The target is the ribonuclease VapC, a toxin from a family of prokaryotic toxin-antitoxin systems. The site considered here is a mostly helical surface edged by short loops, where hydrophobic side chains lie among charged and polar ones.

Target sequence: MLGDTDVLIWNLRGNEQAAERLDDMRGFAVSAVTYMELVQGLRNKQEQQQLRRAMRYWEVELVHLHEGISARAAFLVESYALSHGMQMADAVIAATALELGITLLTANDRHYRHIDGLKIEIFRP

The starting design is a helical minibinder of 65 residues: ASRFLALMFGAVHKEKNEKTRKTILKAGSAIMDEYEESGGKISDDEKVRRMQAAIDEAKAEEKQQ

Modelled complex:
């Protein structure tokens, strides 16, 4: 599964249901964009260190923006920016799930439900 | 360990005092250092127990400021 940014934020805010879900899917994938978004929310190097330790504990597969992912994300933005206001980060996350052929776990699917072929599971905190 | 992480991150997220946040994070780092050194042999319940105790102590010290 690919973990969306919002699910990981629920865990970082102390939500136990998110913690249990992340444990159940240990070895899950995370986009490099999600990692960057998480780091941007941290206030010091100690928090950054603890995030890196959490990523190791979960055995997270960090998925980089390879050419295929980048090209698909650009296509998604071209296809949905005018009609749905598609944002760059959401396009990269959706493109990653599509390229890997895996399900996206998100707390809110409003950014993704218009995308053909994207498999979505909703996390309800 | 996700219970431990949720507890630590949740406490840090809610805490407005920078010194208290750093104390909590330092304690969490020490627990994880021991966990890694043991080859993953500290139970989730034990990590949670130690983390909660460290949070309580850090907050008690804050009230004495």
């Amino acid at each position: 599964m690919l973990g969306d940014t919002d699910v990981l934020i629920w865990n970082l805010r102390g939500n136990e249901q998110a913690a249990e879900r992340l444990d159940d899917m240990r070895g899950f994938a995370v986009s490099a964009v999600t990692y960057m978004e998480l780091v941007q929310g941290l206030r010091n190097k100690q928090e950054q260190q603890q995030l890196r330790r959490a990523m190791r504990y979960w055995e997270v597969e960090l998925v980089h923006l390879h050419e295929g992912i980048s090209a698909r994300a650009a296509f998604l933005v071209e296809s949905y920016a005018l009609s749905h206001g598609m944002q760059m980060a959401d396009a990269v996350i959706a493109a990653t799930a599509l390229e890997l052929g895996i399900t996206l776990l998100t707390a809110n699917d409003r950014h993704y439900r218009h995308i053909d072929g994207l498999k979505i599971e909703i996390f309800r905190p | 360990a996700s219970r431990f992480l949720a507890l630590m991150f949740g406490a840090v997220h809610k805490e407005k005092n920078e010194k208290t946040r750093k104390t909590i994070l330092k304690a969490g780092s020490a627990i994880m250092d021991e966990y890694e050194e043991s080859g993953g042999k500290i139970s989730d319940d034990e990590k949670v127990r130690r983390m909660q105790a460290a949070i309580d102590e850090a907050k008690a010290e804050e009230k004495q400021q």

The site draws on two stretches of the target, Asn11 to Asp23 and Leu42 to Trp58, and the binder faces it with its first two helices. Every structure and outcome below is a computational prediction, and none comes from an experiment. Each variant is made from, and compared with, the best design so far, called the template.

Q: What happens when the binder's phenylalanine 9 goes to tyrosine, serine 29 to phenylalanine and aspartate 33 to alanine?

A: The combination is predicted to destabilize the complex greatly, leaving no reliable placement for the binder. In the template, Phe9 rests against target Leu12, Gln50 and Ala54, while the Ser29 backbone and the Asp33 carboxylate engage target Arg53. A buried hydroxyl, added bulk or a lost salt bridge could each be responsible.

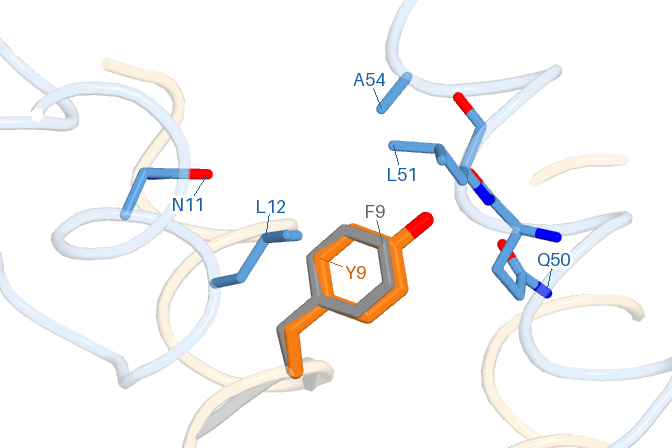
Phenylalanine 9 to tyrosine, overlaid on the template's pose, with the old side chain gray, the new one orange and target residues, including Leu12, Gln50 and Ala54, blue. Throughout, dashed lines are the polar contacts of just the one model drawn; the discussion ignores those that don't recur across predictions.

Q: How does alanine 6 to glutamine, in the binder's first helix, fare?

A: Strong destabilization is predicted. Ala6 sits against Gly14 in a target loop, a close approach that probably suits a methyl group better than a long amide. The variant cannot be positioned with confidence, so its contacts are unknown.

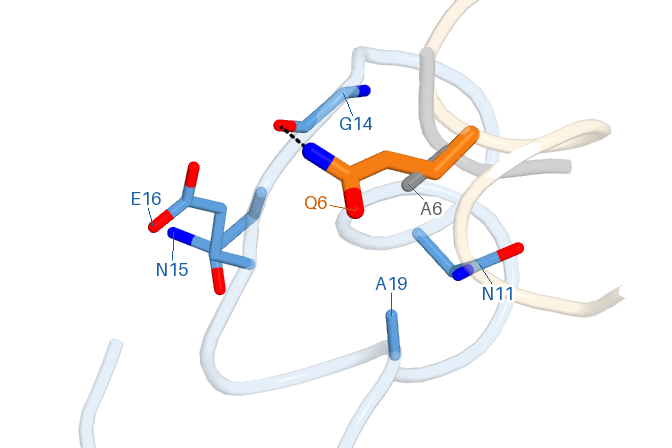
Alanine 6 to glutamine, near target Gly14, Glu16 and Ala19.

Q: What about alanine 6 to aspartate?

A: This too is predicted to destabilize the complex severely, with no dependable binding geometry. Aspartate is shorter than glutamine but may still crowd target Gly14, and its charge may be unwelcome near target Glu16.

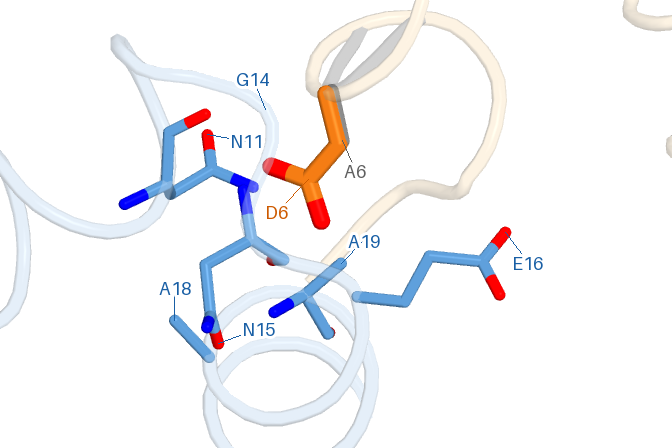
Alanine 6 to aspartate, overlaid on the template's pose beside target Gly14, Asn15 and Glu16.

Q: What follows from changing the binder's histidine 13 to tyrosine?

A: Predicted stability is essentially unchanged, and the template keeps His13. Either ring lies against target Arg13, which suggests that the larger aromatic adds little at this point on the first helix.

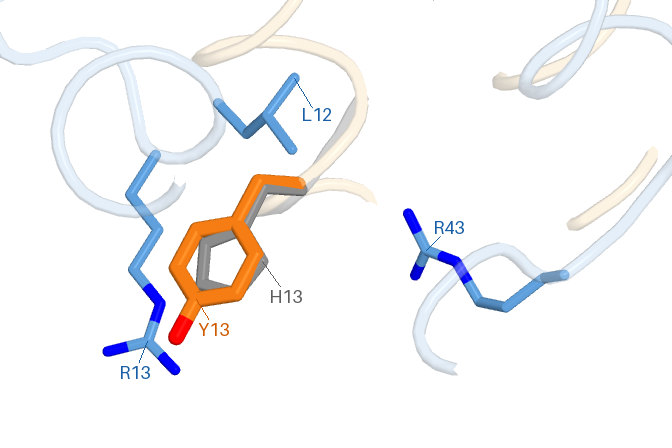
Histidine 13 to tyrosine, with target Leu12, Arg13 and Arg43.

Q: How does the complex respond to phenylalanine 9 to threonine?

A: It is predicted to be heavily destabilized, and the binder's placement becomes uncertain. A short, polar, branched side chain probably cannot fill the space that the ring occupies among target Leu12, Gln50 and Ala54. Threonine is also less suited to a helix.

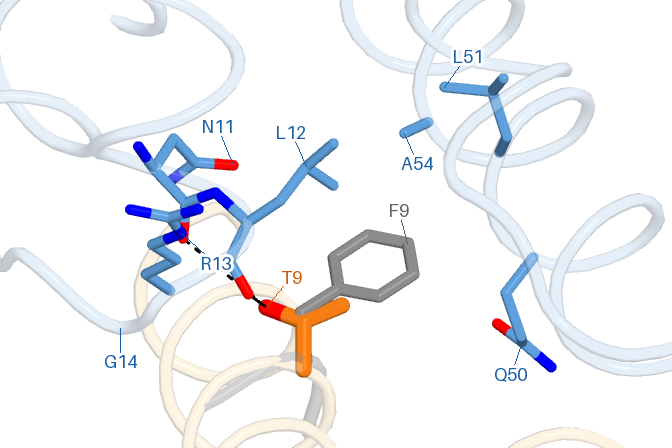
Phenylalanine 9 to threonine, among target Leu12, Gln50, Leu51 and Ala54.

Q: What does leucine 5 to phenylalanine do in the binder's first helix?

A: It is predicted to stabilize the complex, and this variant becomes the template. Leu5 touches target Ala54, Tyr57 and Trp58, whereas Phe5 lies against Arg53, Ala54 and Tyr57. Binder Phe9 also shifts from target Ala54 to Leu51. The broad ring plausibly fits the arginine and tyrosine surfaces well enough to outweigh the lost tryptophan contact.

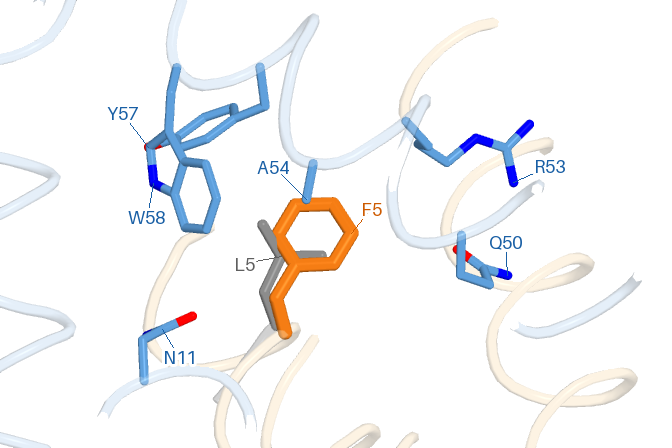
Leucine 5 to phenylalanine, beside target Arg53, Ala54, Tyr57 and Trp58.

Q: In the binder's second helix, what is the effect of serine 29 to asparagine?

A: The substitution is predicted to destabilize the complex. Ser29 hydrogen-bonds to target Arg53, and Asn29 keeps that partner while adding Gln49 and Gln50. However, binder Phe9 loses its contact with target Leu51. The new polar bonds, which compete with water, may not repay the disturbed packing.

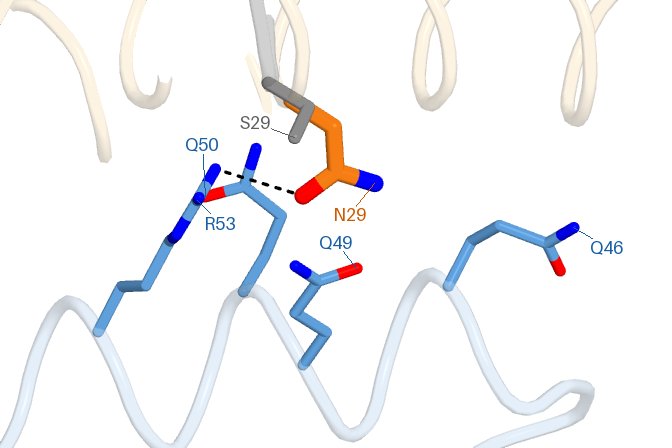
Serine 29 to asparagine, with target Gln49, Gln50 and Arg53.

Q: What if serine 2 to alanine, phenylalanine 5 to leucine and histidine 13 to tyrosine are combined?

A: Together they are predicted to destabilize the complex. Ala2 lacks the hydroxyl through which Ser2 bonds to target Asp23 and Trp58, and Leu5 gives up target Arg53 and Ala54. Tyr13 gains a hydrogen bond to target Arg13. Undoing the favorable Phe5 is a likely contributor, though the effects cannot be separated here.

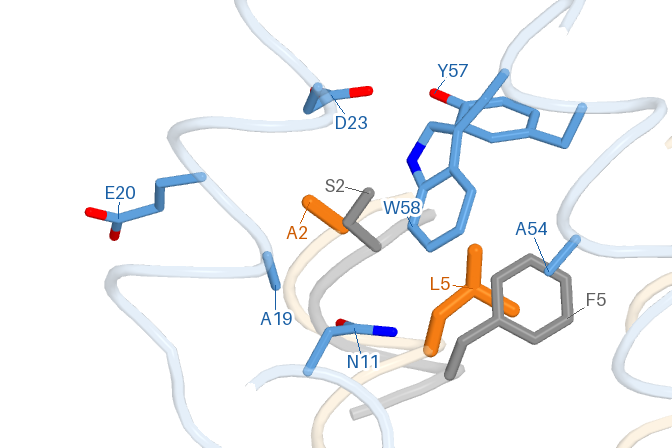
Serine 2 to alanine and phenylalanine 5 to leucine, near target Asp23, Tyr57 and Trp58.

Q: How does phenylalanine 5 to valine compare with the template?

A: The modelled complex is destabilized. Val5 touches target Ala54 and Trp58 but no longer Arg53 or Tyr57, and the binder's Ala1 backbone loses its bond to Tyr57. Binder Tyr35 and Lys47 now contact that tyrosine, apparently without making up for the missing ring.

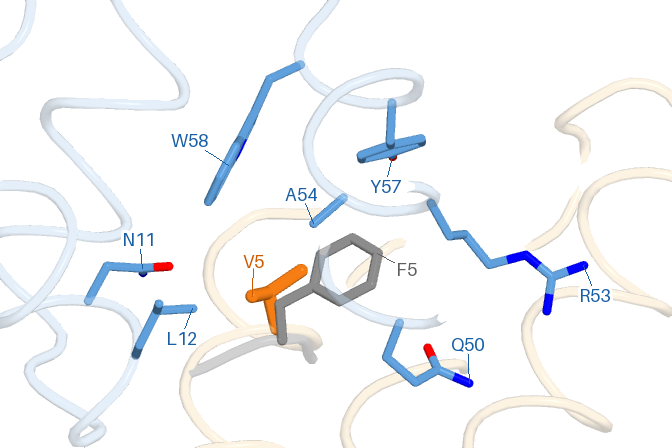
Phenylalanine 5 to valine, facing target Arg53, Ala54, Tyr57 and Trp58.

Q: What comes of serine 2 to leucine, at the start of the first helix?

A: Destabilization is predicted. Leu2 lies against target Ala19, Glu20 and Asp23 but cannot form serine's hydrogen bonds to Asp23 and Trp58. The bond from binder Ala1 to target Tyr57 also disappears. A bulky hydrophobic group seems poorly matched to this acidic edge.

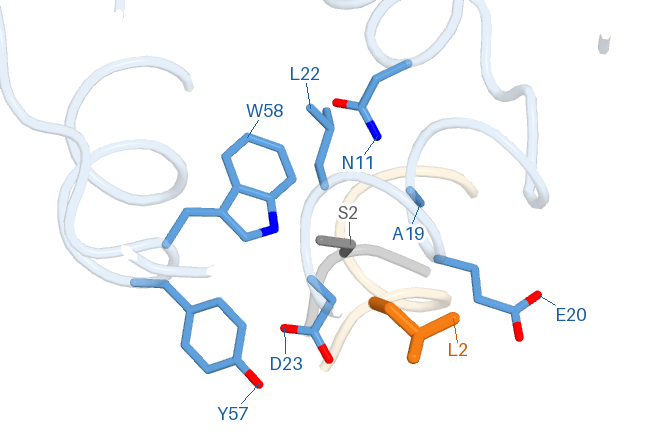
Serine 2 to leucine, near target Ala19, Glu20, Asp23 and Trp58.

Q: What is the result of serine 29 to aspartate?

A: This substitution is predicted to destabilize the complex. Asp29 turns serine's side-chain bond with target Arg53 into a salt bridge and adds a hydrogen bond to target Gln50, so its own contacts do not explain the result. As with asparagine, binder Phe9 loses target Leu51, hinting at a cost elsewhere.

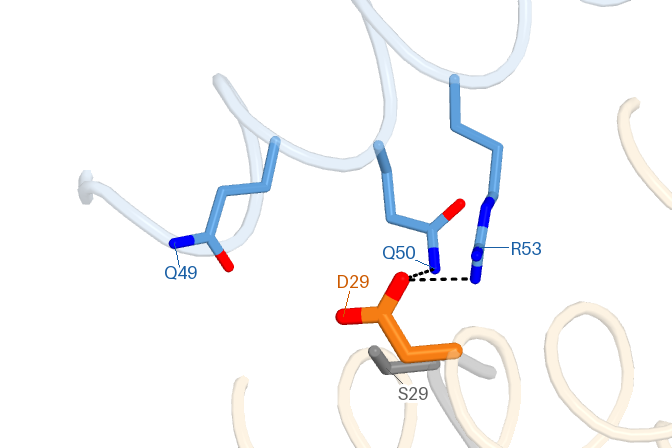
Serine 29 to aspartate, with target Gln49, Gln50 and Arg53.

Q: Further along the second helix, what does glutamate 36 to aspartate do?

A: It is predicted to leave the complex about as stable as before, and Glu36 stays. Either carboxylate forms a salt bridge with target Arg53, so the exact side-chain length appears unimportant.

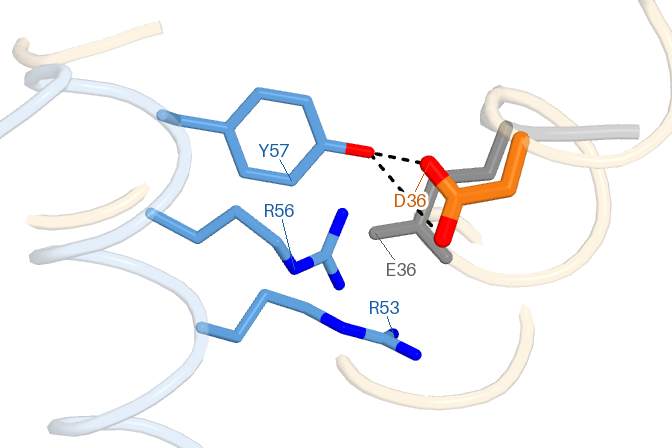
Glutamate 36 to aspartate, near target Arg53, Arg56 and Tyr57.

Q: How does alanine 6 to glutamine fare now that the template carries Phe5?

A: It is again predicted to destabilize the complex, though less severely. Where Ala6 touches only target Gly14, Gln6 bonds to that residue's backbone and reaches Glu16 and Ala19. Meanwhile binder Ser2 loses its bond to target Trp58, and binder Phe9 leaves target Leu51. Making room for glutamine seems to disturb its neighbors.

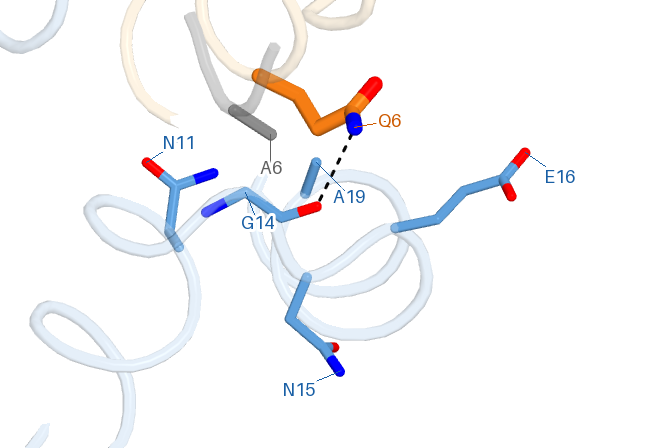
Alanine 6 to glutamine, beside target Gly14, Glu16 and Ala19.

Q: What happens with leucine 25 to glutamine in the second helix?

A: A large destabilization is predicted, and no trustworthy arrangement of the complex emerges. Leu25 rests against target Gln46 and Glu47. Although those residues have polar tips, their methylene groups offer a nonpolar surface, which leucine probably covers better than an amide can.

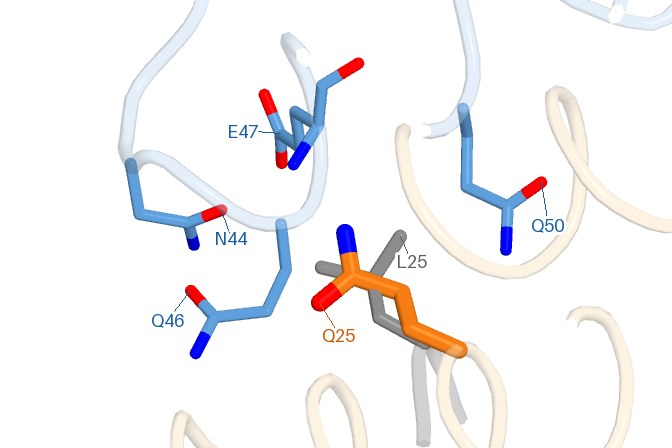
Leucine 25 to glutamine, with target Gln46, Glu47 and Gln50.

Q: And the neighboring substitution, lysine 26 to aspartate?

A: The complex is predicted to be stabilized, so Asp26 joins Phe5 in the template. Lys26 has no persistent partner on the target, whereas Asp26 hydrogen-bonds to target Gln46. A short acceptor seems to put an idle position to use without sacrificing an existing contact.

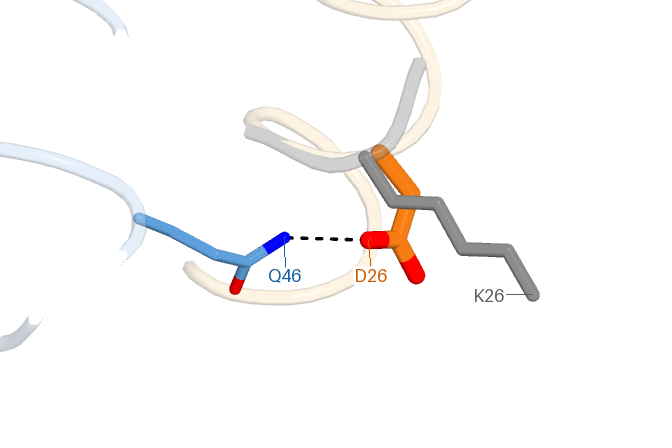
Lysine 26 to aspartate, beside target Gln46.

Q: What do alanine 6 to leucine, valine 12 to alanine and arginine 21 to lysine do together?

A: They are predicted to destabilize the complex sharply, leaving the binding mode unresolved. In the template, Ala6 meets target Gly14, Val12 contacts target Arg43 and Glu47, and Arg21 lies against target Arg43 despite their like charges. Crowding at binder position 6 would fit the earlier variants, but the other substitutions may contribute.

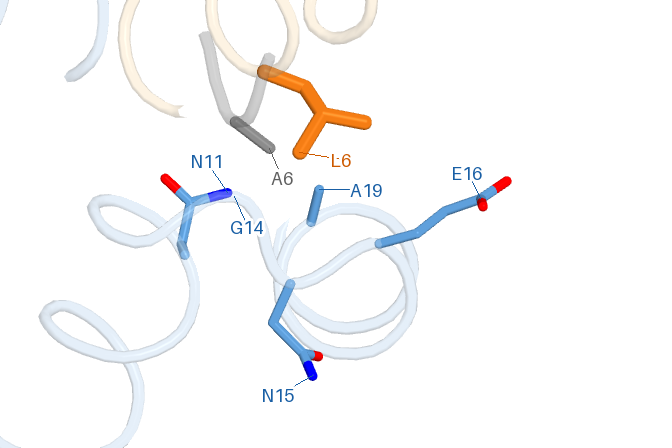
Alanine 6 to leucine, near target Gly14, Glu16 and Ala19.

Q: What do serine 2 to glycine, leucine 7 to histidine and serine 29 to aspartate do together?

A: They are predicted to stabilize the complex, and all three enter the template. Gly2 gives up serine's bonds to target Ala19 and Trp58, but its backbone bonds to Asn11 as well as Asp23, perhaps through a closer approach. His7 hydrogen-bonds to target Glu16, where Leu7 has no lasting contact. Ser29 by now bonds only to target Gln50, and Asp29 adds Gln46 and Arg53, including a salt bridge to the latter. No single substitution can take the credit: Asp29, unfavorable alone in an earlier template, may help in this setting or simply be outweighed.

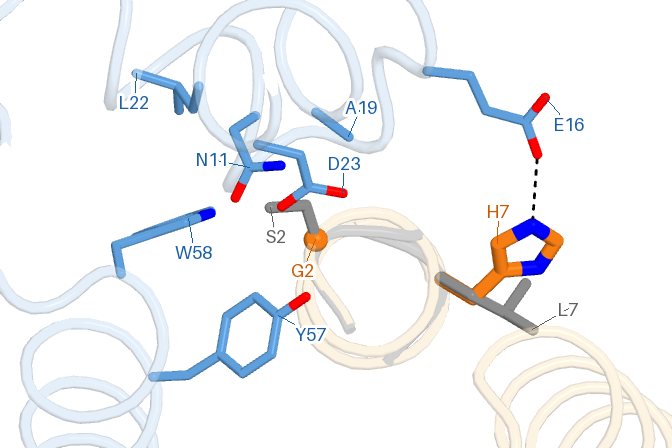
Serine 2 to glycine and leucine 7 to histidine, with target Asn11, Glu16 and Asp23.

Q: What is the effect of glycine 28 to asparagine in the second helix?

A: The variant is predicted to destabilize the complex greatly. Gly28 only grazes target Gln50, while Asn28 presses against it and forms a hydrogen bond. On the first helix, bonds from binder Gly2, His7 and Gly10 to target Asn11, Glu16 and Leu12, respectively, are lost. The added side chain may lever that helix out of position.

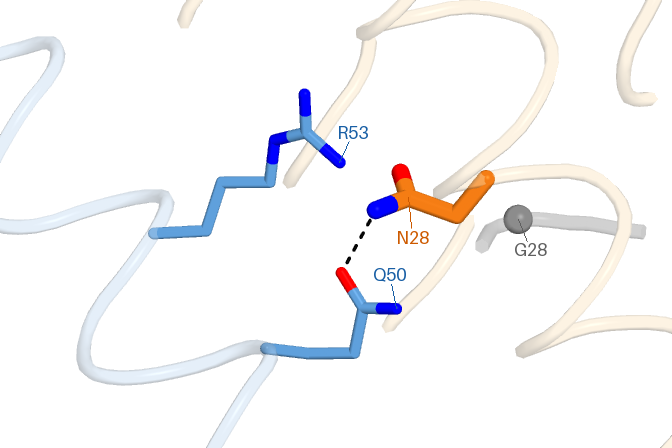
Glycine 28 to asparagine, near target Gln50 and Arg53.

The best design overall carries serine 2 to glycine, leucine 5 to phenylalanine, leucine 7 to histidine, lysine 26 to aspartate and serine 29 to aspartate. Its interface is modelled with confidence, and its complex is predicted to be far more stable than that of the starting design.

Final sequence: AGRFFAHMFGAVHKEKNEKTRKTILDAGDAIMDEYEESGGKISDDEKVRRMQAAIDEAKAEEKQQ

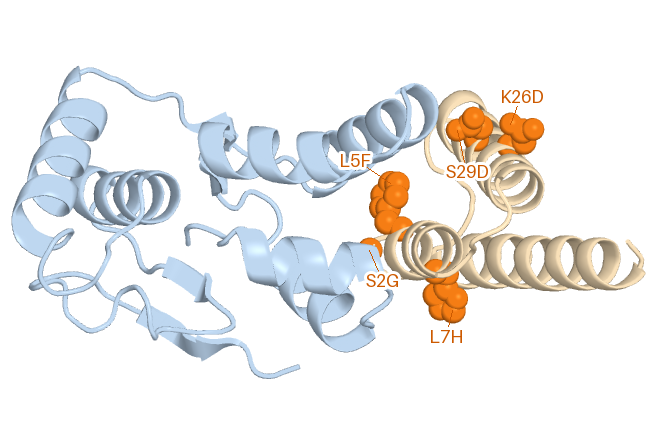
The whole final complex, with the target pale blue, the binder pale orange and side chains that differ from the start as orange spheres.

The predictions favor a binder with hydrophobic anchors: Phe5 against target Arg53, Ala54 and Tyr57, Phe9 against target Leu12, Gln50 and Leu51, and Leu25 across target Gln46 and Glu47. Around these, they favor a short acceptor at binder position 26 for target Gln46. The best design also presents acids at positions 29, 33 and 36 to target Arg53, and uses Gly2 and His7 to bond with target Asn11, Asp23 and Glu16, although Gly2, His7 and Asp29 are supported only as a set.

The predictions argue against enlarging the binder's Ala6 or Gly28, shrinking its aromatic anchors, making position 25 polar or placing a bulky hydrophobic group at position 2. On this surface, an added hydrogen bond appears most useful when it leaves the existing fit of both helices intact.